# Substitutions in an antibody Fv against a Gammaproteobacteria RNA-binding protein

The target is an RNA-binding protein from a Gammaproteobacteria bacterium.

Target sequence (its residues are cited without a prefix): MNILIDNFPPDVTEEEVRELLGDNENIEDILLTDGENSKDVSVTVRVNIERAGATGMAEYINGKFFKDRRLSAQVMSLLNE

Starting Fv (heavy chain, HC, and light chain, LC, each numbered sequentially): VH: EVQLVESGGALVQPGRSLRLSCAASGFTFSSYTMHWVRQAPGKGLEWVSGILPKGVPLGYADSVKGRFTISRDNAKNSLYLQVNSLRAEDTALYYCVKEPPPNWGAPFPVKQPLYWGQGTLVTVSS VL: DIVMTQFPLSLPVTPGEPASISCRSSQSLLLISGNNRLDWYLQKPGQSPQLLIYLASNRSSGVPDRFSGSGSGTDFTLKISRVEAEDVGVYYCMQNVQRPTFGQGTRLEIK

The predicted pose of the binder on its target:
């Protein structure tokens, strides 16, 4: 399953993202992607868990703040896996 | 047992600064998000700021932004709040608050209580 | 920020009678999972807040069954079926969908 997290600050690092997510053995990969005009960074988190568990992870992050930015998080659709 | 002991509150004049501290024990401090929450005398609770386990700030309440700085020292199991340019409306009991770990992978309701210290009193009076 | 608004702010109650406290949020607290991330805390005089109800309707361990929570989305209610003297204090609704924010508090008093 893939979780998409949007609106990170443009200077975010993978280490900071892993800190926000905490220690989680189910995280297999993290990909940082620059947004349009370098205004933000989107993060794709690949997890080795079922959709129900991935939904719980997304709900934990969705709406949380990081360096005064409100993050959004969602489980990606099956077409985008 | 989780224990959070705040200190550094004092009676100060407007425009002055204080450094609030919170000594943590009974858990692995460096693994948890921590918060400051304040309560003005006879009033409700107001979130002030939060900080991730390795020291990335989550943000600040609009009422304190630019004046307060949250930090932590994981080697000393301590959370800090630098409170600058204090105003009368900053008079409050300041609580150190521990967030529980995230509930990864659980599709059913899980209790996620905040753990609170006893508070340290800041009084700003001219 | 999500603004939490409580009604009433003061609630004098005769012992043995029911009490009801309302909480309204400026945004929906309903998660994708179907859970509402709304908690109720009680702050007894001289104490730190204690969790009563989590996820809108679940009683915390050790909380008497005379306490119940209900509601969804933006409107939530805490009910006490028969108020006892030990229930005196200030009740807060709190959301943690974003950063934690609290209602103004409802002071429950015995009259």
């Amino acid at each position: 399953m893939n979780i998409l997290i949007d609106n990170f600050p443009p200077d975010v690092t993978e280490e900071e993202v892993r800190e926000l997510l905490g220690d989680n053995e189910n995280i297999e990969d993290i990909l940082l992607t620059d947004g349009e005009n370098s205004k933000d960074v989107s993060v794709t988190v690949r997890v080795n868990i079922e959709r129900a568990g991935a939904t719980g992870m997304a709900e934990y992050i969705n709406g949380k703040f990081f360096k005064d930015r409100r993050l959004s998080a969602q489980v990606m659709s099956l077409l985008n896996e | 047992e989780v224990q959070l002991v705040e200190s550094g509150g004092a009676l100060v004049q407007p425009g002055r600064s204080l450094r609030l501290s919170c000594a943590a024990s009974g858990f692995t401090f460096s693994s948890y998000t921590m918060h400051w929450v304040r309560q003005a005398p006879g009033k409700g609770l107001e979130w002030v700021s939060g900080i991730l386990p390795k020291g990335v700030p989550l943000g600040y309440a609009d009422s304190v932004k630019g004046r307060f700085t949250i930090s932590r020292d994981n080697a000393k199991n301590s959370l800090y709040l630098q409170v600058n340019s204090l105003r009368a409306e900053d008079t409050a009991l300041y609580y150190c608050v521990k967030e529980p770990p995230p509930n990864w992978g659980a599709p059913f309701p899980v209790k996620q209580p905040l753990y609170w210290g006893q508070g340290t009193l800041v009084t700003v009076s001219s | 920020d999500i603004v939490m608004t409580q009604f009433p702010l003061s609630l004098p109650v005769t012992p043995g009678e029911p009490a009801s406290i309302s909480c309204r949020s400026s945004q929906s607290l309903l998660l994708i999972s179907g859970n509402n991330r709304l908690d109720w805390y009680l702050q007894k005089p001289g104490q730190s807040p204690q969790l009563l109800i989590y996820l809108a309707s679940n009683r915390s361990s050790g909380v008497p069954d005379r306490f119940s929570g209900s509601g969804s989305g933006t409107d939530f209610t805490l009910k006490i079926s028969r108020v006892e003297a030990e229930d005196v204090g200030v009740y807060y609704c709190m959301q943690n969908v974003q950063r934690p924010t609290f209602g103004q508090g409802t002071r429950l008093e015995i009259k």

Every structure and effect reported here is a computed prediction, not a measurement.

## The E19 helix and the F65 strand

Round 1 makes HC P53Q in CDR-H2, where the proline rests against the target's helical residue E19. With this substitution, affinity for the target will probably increase. Glutamine keeps the packing and hydrogen-bonds to E19 through both its main chain and its side chain. Proline has no hydrogen to donate, so these bonds likely explain the gain. The variant becomes the baseline.

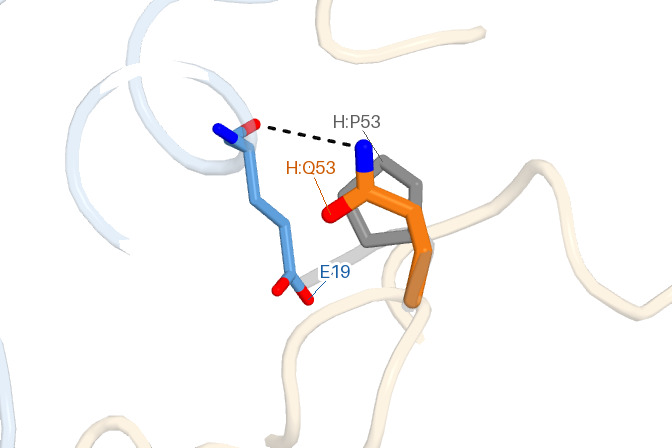
HC P53Q beside target E19, with the old side chain in gray, the new one in orange and the target in blue. Only one of the repeated predictions is pictured each time, with dashes for its possible hydrogen bonds; only those that persist from model to model count as bonds in the text.

Round 2 tests LC Q98T in CDR-L3, where the glutamine lies against G63, F65 and R70. The substitution is predicted to be neutral with respect to affinity. Threonine keeps those contacts and adds a main-chain hydrogen bond with F65, while LC Q27 bonds to R70. The extra bonds bring no evident benefit, and the baseline stays.

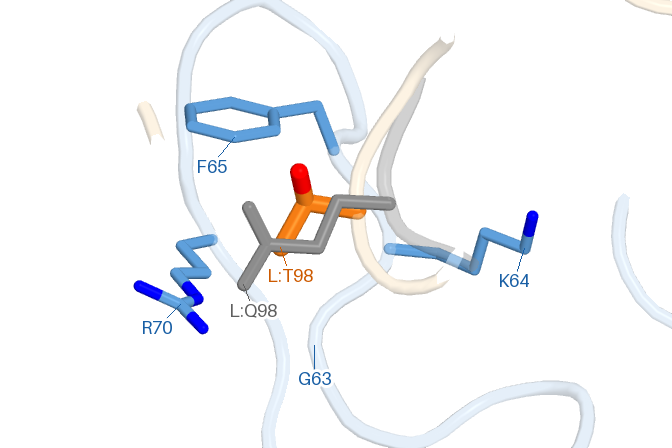
LC Q98T with target G63, K64, F65 and R70.

Round 3 combines HC L58F + HC N103M. The CDR-H2 leucine forms backbone-to-backbone hydrogen bonds with K67 and D68, while the CDR-H3 asparagine has no stable contact. The pair yields a binder predicted to grip the target less firmly than the baseline, and is dropped. Phenylalanine meets F65 but loses both bonds, and methionine makes no lasting contact. The binder shifts, parting HC W104 from Y60 and LC I32 from T55, which plausibly outweighs the aromatic contact.

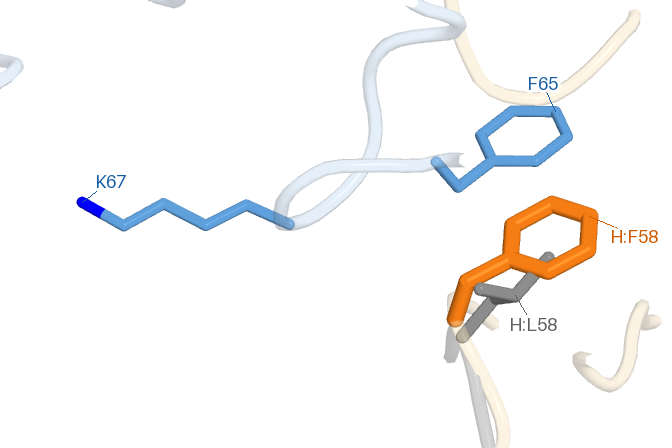
HC L58F with target F65 and K67, the old binder superimposed on the new pose.

Round 4 pairs LC L31Y + LC R99I, whose original residues touch E59 from CDR-L1 and F65 from CDR-L3, respectively. The model expects binding to hold. Both replacements keep their partners. CDR-H3 gains contacts with G22 and I27, LC Q98 leaves F65 and R70, and a main-chain bond to K64 passes from LC N96 to LC V97. Gains and losses may cancel, and the baseline is unchanged.

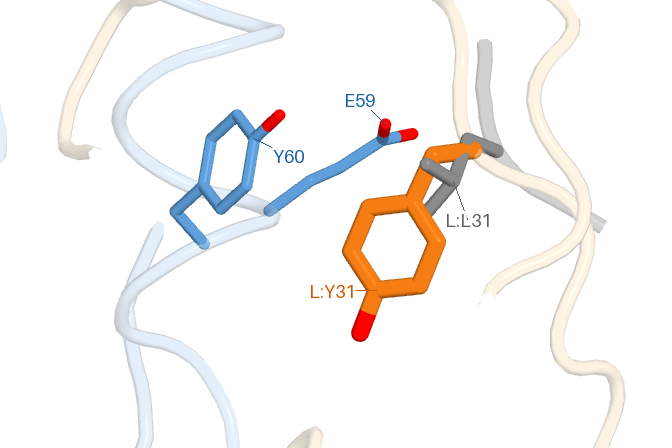
LC L31Y with target E59 and Y60.

## CDR-H2 and the surfaces around L20 and F66

Round 5 introduces HC L52P + HC V56F. The leucine sits against E19, L20 and F66, and the valine against E16, F66 and K67. In this event, affinity will probably decrease sharply, so neither is kept. The model cannot place the variant reliably. Proline may distort the loop, or phenylalanine may overfill the space beside F66.

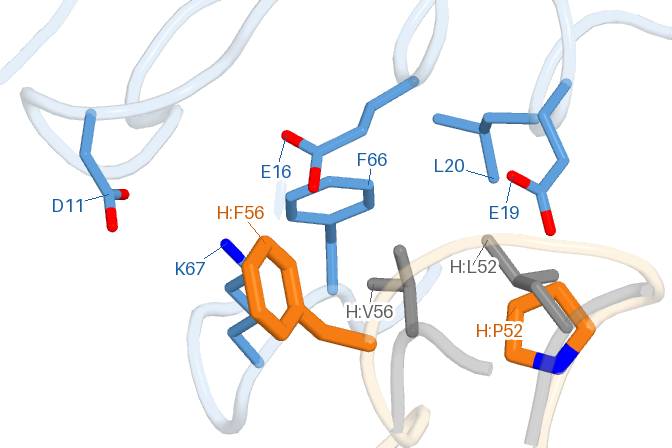
HC L52P + HC V56F, superimposed on the earlier pose, with target E16, E19, L20, F66 and K67.

Round 6 tests HC L58I + LC Q98L, changing the residue bonded to the K67 and D68 backbone and the one lying over G63, F65 and R70. The substitutions greatly reduce predicted affinity and are discarded. No dependable binding mode emerges. Isoleucine's branching near the backbone could disturb the main-chain pairing, although leucine's lack of a polar group near R70 could also matter.

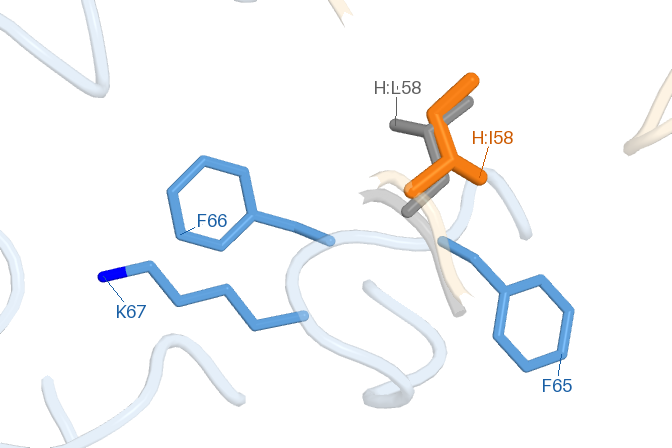
HC L58I with target F65, F66 and K67.

## The acidic residues E19 and E59 and their neighbors

Round 7 makes HC K54R + LC I32S. The CDR-H2 lysine packs against E19, the CDR-L1 isoleucine against T55 and E59, and each bonds to its glutamate through the main chain. The resulting binder is expected to grip less firmly, so the baseline stands. Arginine reproduces the lysine contacts, while serine trades packing against E59 for another hydrogen bond to it. LC R37 reaches Y60, but HC Q53 loses its bond to the E19 backbone, LC N96 its main-chain bond to K64, and LC Q98 its contact with F65. These losses may explain the decline, which cannot be assigned to either substitution.

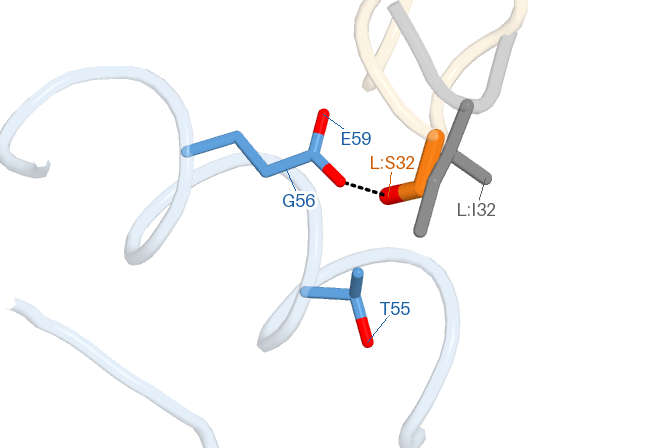
LC I32S with target T55, G56 and E59.

Round 8 combines HC L52N + HC P102V. The leucine contacts E19, L20 and F66, whereas the CDR-H3 proline only grazes L21 and Y60. The model expects binding to fall steeply, and the pair is set aside. The binder's position becomes uncertain. Polar asparagine probably suits L20 and F66 poorly, though removing the proline may also loosen CDR-H3.

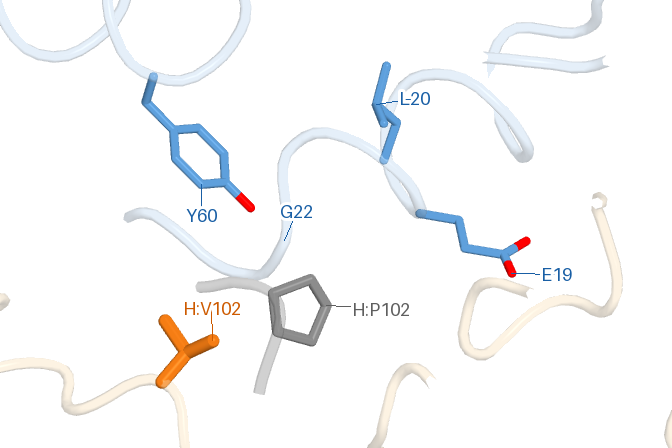
HC P102V, superimposed on the earlier pose, with target E19, L20, G22 and Y60.

Round 9 tests LC L31V alone, shortening a side chain that lies against E59. With this change, affinity will probably decrease, and leucine is retained. Valine still touches E59, but HC Q53 again loses its bond to the E19 backbone. A smaller side chain may support the pose less well, although the local contacts do not show how.

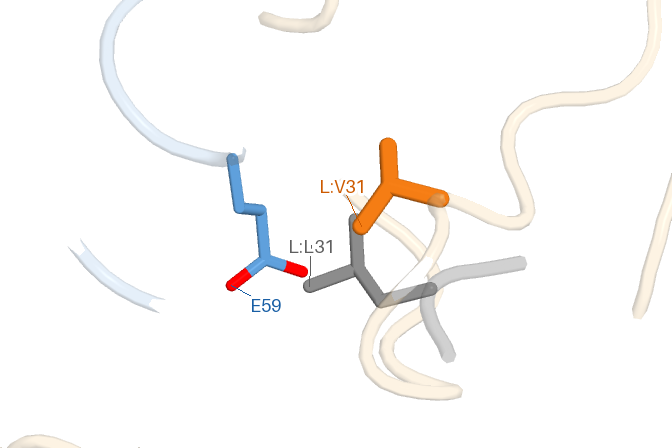
LC L31V with target E59, the old binder superimposed on the new pose.

Round 10 introduces HC P57L + HC F108Y. The CDR-H2 proline shares a main-chain hydrogen bond with K67, and the CDR-H3 phenylalanine has no persistent partner. The substitutions enhance predicted affinity, and both enter the baseline. Leucine preserves the K67 bond, tyrosine makes no stable contact, and HC L52 loses touch with F66. These contacts do not account for the gain, which might reflect a more relaxed CDR-H2 backbone or a better-supported CDR-H3.

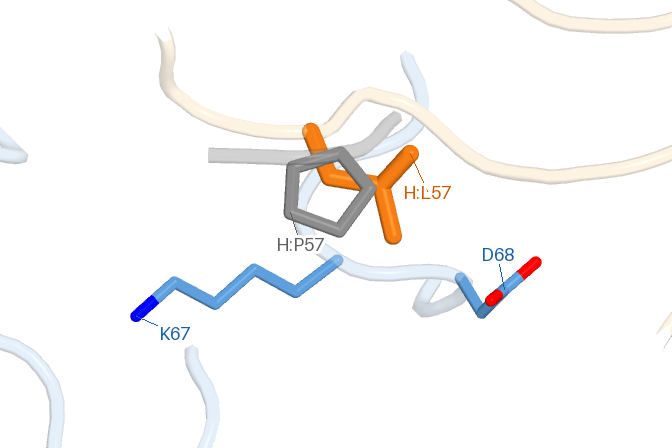
HC P57L with target K67 and D68.

Round 11 makes HC K54D, replacing the lysine that packs against E19 and bonds to it through the main chain. This yields a binder predicted to grip far less firmly than the baseline, and it is not adopted. Aspartate keeps both contacts but brings a negative charge close to the glutamate. Repulsion is the likely cause.

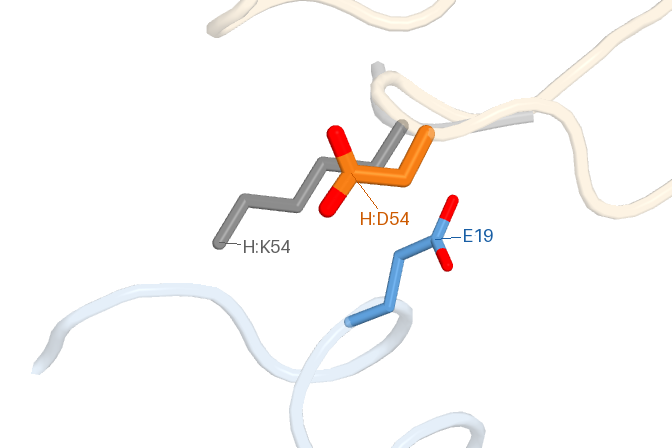
HC K54D with target E19.

Round 12 pairs HC Y108W + LC L31F. The tyrosine has no consistent contact, and the leucine lies against E59. The model expects binding to rise, and the pair joins the baseline. Tryptophan reaches G56, where the absence of a side chain leaves room for a broad ring against the helix, and phenylalanine maintains the E59 contact. Fuller coverage of this helix plausibly helps, though this round does not separate the two contributions.

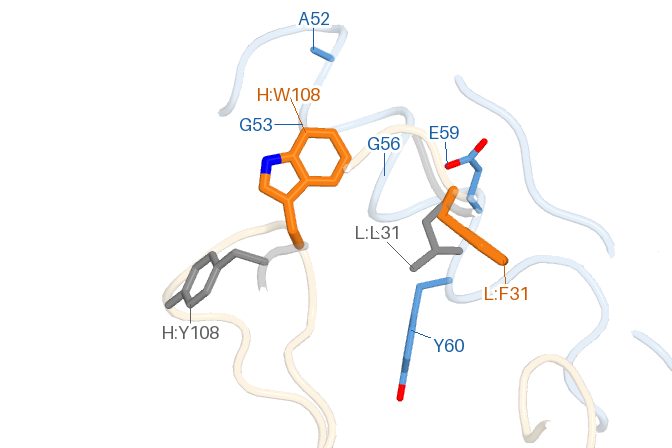
HC Y108W + LC L31F with target A52, G53, G56, E59 and Y60, the old binder superimposed on the new pose.

## The F65 to D68 segment and the adjoining helices

Round 13 tests HC L52E + HC V56Y. The leucine now touches E19 and L20, while the valine contacts E16, E19, F66 and K67 and bonds to E19 through its main chain. In the event of these substitutions, affinity will probably drop sharply, so both are rejected. No reliable complex is predicted. Glutamate would bring like charge toward E19, and tyrosine may be too bulky for the valine's site.

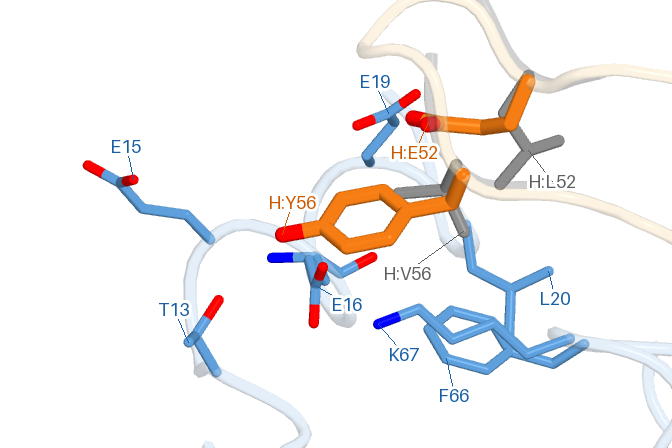
HC L52E + HC V56Y, superimposed on the earlier pose, with target E16, E19, L20, F66 and K67.

Round 14 combines HC L52Q + HC L57F. The first leucine lies against E19 and L20, and the second packs against K67 and bonds to its backbone. The substitutions strongly reduce predicted affinity and are not carried forward. The model again finds no convincing placement. Every replacement of HC L52 so far shares this result, suggesting a need for leucine's nonpolar shape, but each comes with a second change.

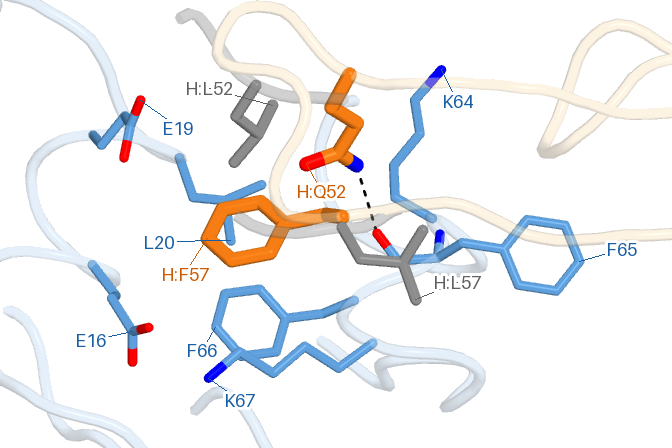
HC L52Q + HC L57F with target E19, L20, F65, F66 and K67.

Round 15 makes LC R99W, where the arginine rests on F65. The resulting binder is modelled as gripping less firmly, and arginine stays. Tryptophan also contacts F65, and LC D1 gains a salt bridge with R70, but HC W108 leaves G56. Since isoleucine appears tolerated here in round 4, the ring's bulk is a likelier cause than the lost charge.

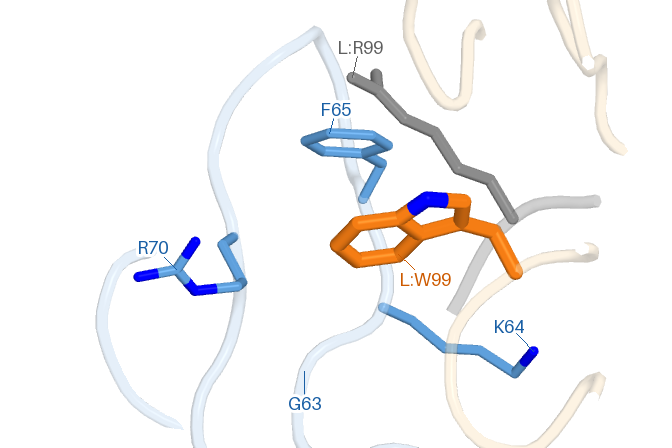
LC R99W with target G63, K64, F65 and R70.

Round 16 introduces HC G55A + HC L58F. The CDR-H2 glycine bonds to E19 through its main chain, and the leucine pairs with the backbone of K67 and D68. The model expects binding to fall substantially, leaving the baseline in place. Alanine keeps its bond, while phenylalanine contacts K64 and F65 and retains only the D68 bond. HC L52 regains F66 and HC E99 bonds to Y60, but HC Q53 stops packing against E19 and LC R37 leaves Y60. The K67 bond is lost as in round 3, pointing to disturbed backbone pairing, and alanine may also strain the loop.

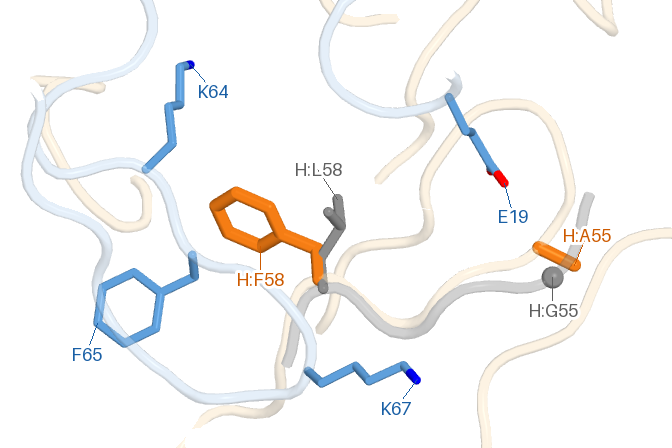
HC G55A + HC L58F with target E19, K64, F65 and K67.

Round 17 tests HC K54D + HC W108Y, changing the residues that contact E19 and G56. With this pair, affinity will probably decrease, and the baseline is kept. Aspartate again sets like charge beside E19, and tyrosine gives up the G56 contact. The predicted drop is milder than in round 11, whose variant differs only in lacking LC L31F, suggesting that the phenylalanine helps in this background.

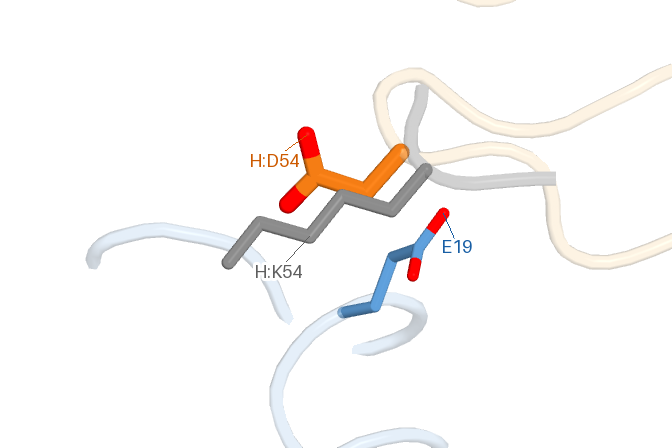
HC K54D with target E19.

## The interface as a whole

The best design is the baseline from round 12, carrying HC P53Q + HC P57L + HC F108W + LC L31F. Its predicted binding is far better than that of the starting Fv, and its modelled interface is moderately confident.

Final sequence: VH: EVQLVESGGALVQPGRSLRLSCAASGFTFSSYTMHWVRQAPGKGLEWVSGILQKGVLLGYADSVKGRFTISRDNAKNSLYLQVNSLRAEDTALYYCVKEPPPNWGAPWPVKQPLYWGQGTLVTVSS VL: DIVMTQFPLSLPVTPGEPASISCRSSQSLLFISGNNRLDWYLQKPGQSPQLLIYLASNRSSGVPDRFSGSGSGTDFTLKISRVEAEDVGVYYCMQNVQRPTFGQGTRLEIK

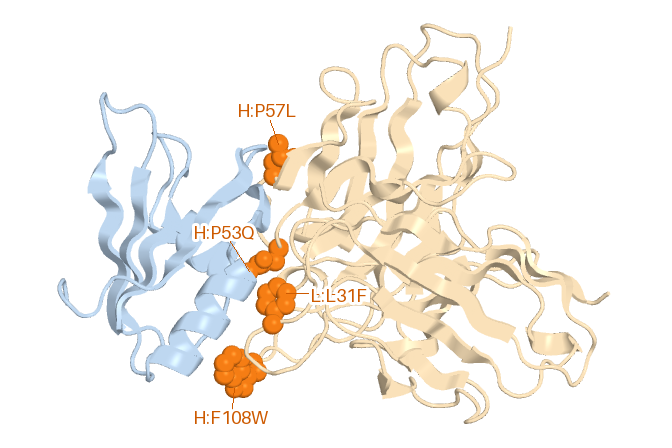
The final complex, with the target in pale blue, the binder in pale orange and side chains that differ from the start as orange spheres.

The predictions favor a CDR-H2 that surrounds E19 with hydrogen-bond donors and pairs with the backbone of K67 and D68. That means glutamine at HC 53, lysine at HC 54 and glycine at HC 55, with medium-sized aliphatic residues at HC 52, 56, 57 and 58. The evidence for the glycine and the aliphatic residues comes only from paired substitutions. Framework residue HC K65 adds a salt bridge to D68.

Along the helix from T55 to Y60, the predictions favor broad nonpolar side chains: tryptophan at HC 108 over G56, and phenylalanine at LC 31 and isoleucine at LC 32 against E59. HC W104, never varied, contacts N24, M57 and Y60 and bonds to the L21 backbone. Near F65, CDR-L3 accepts glutamine or threonine at LC 98 and apparently isoleucine at LC 99, without a predicted gain.

The predictions most directly disfavor negative charge beside E19, valine at LC 31 and tryptophan at LC 99. More tentatively, they disfavor polar residues or proline at HC 52, aromatic rings at HC 56 to 58, and isoleucine at HC 58.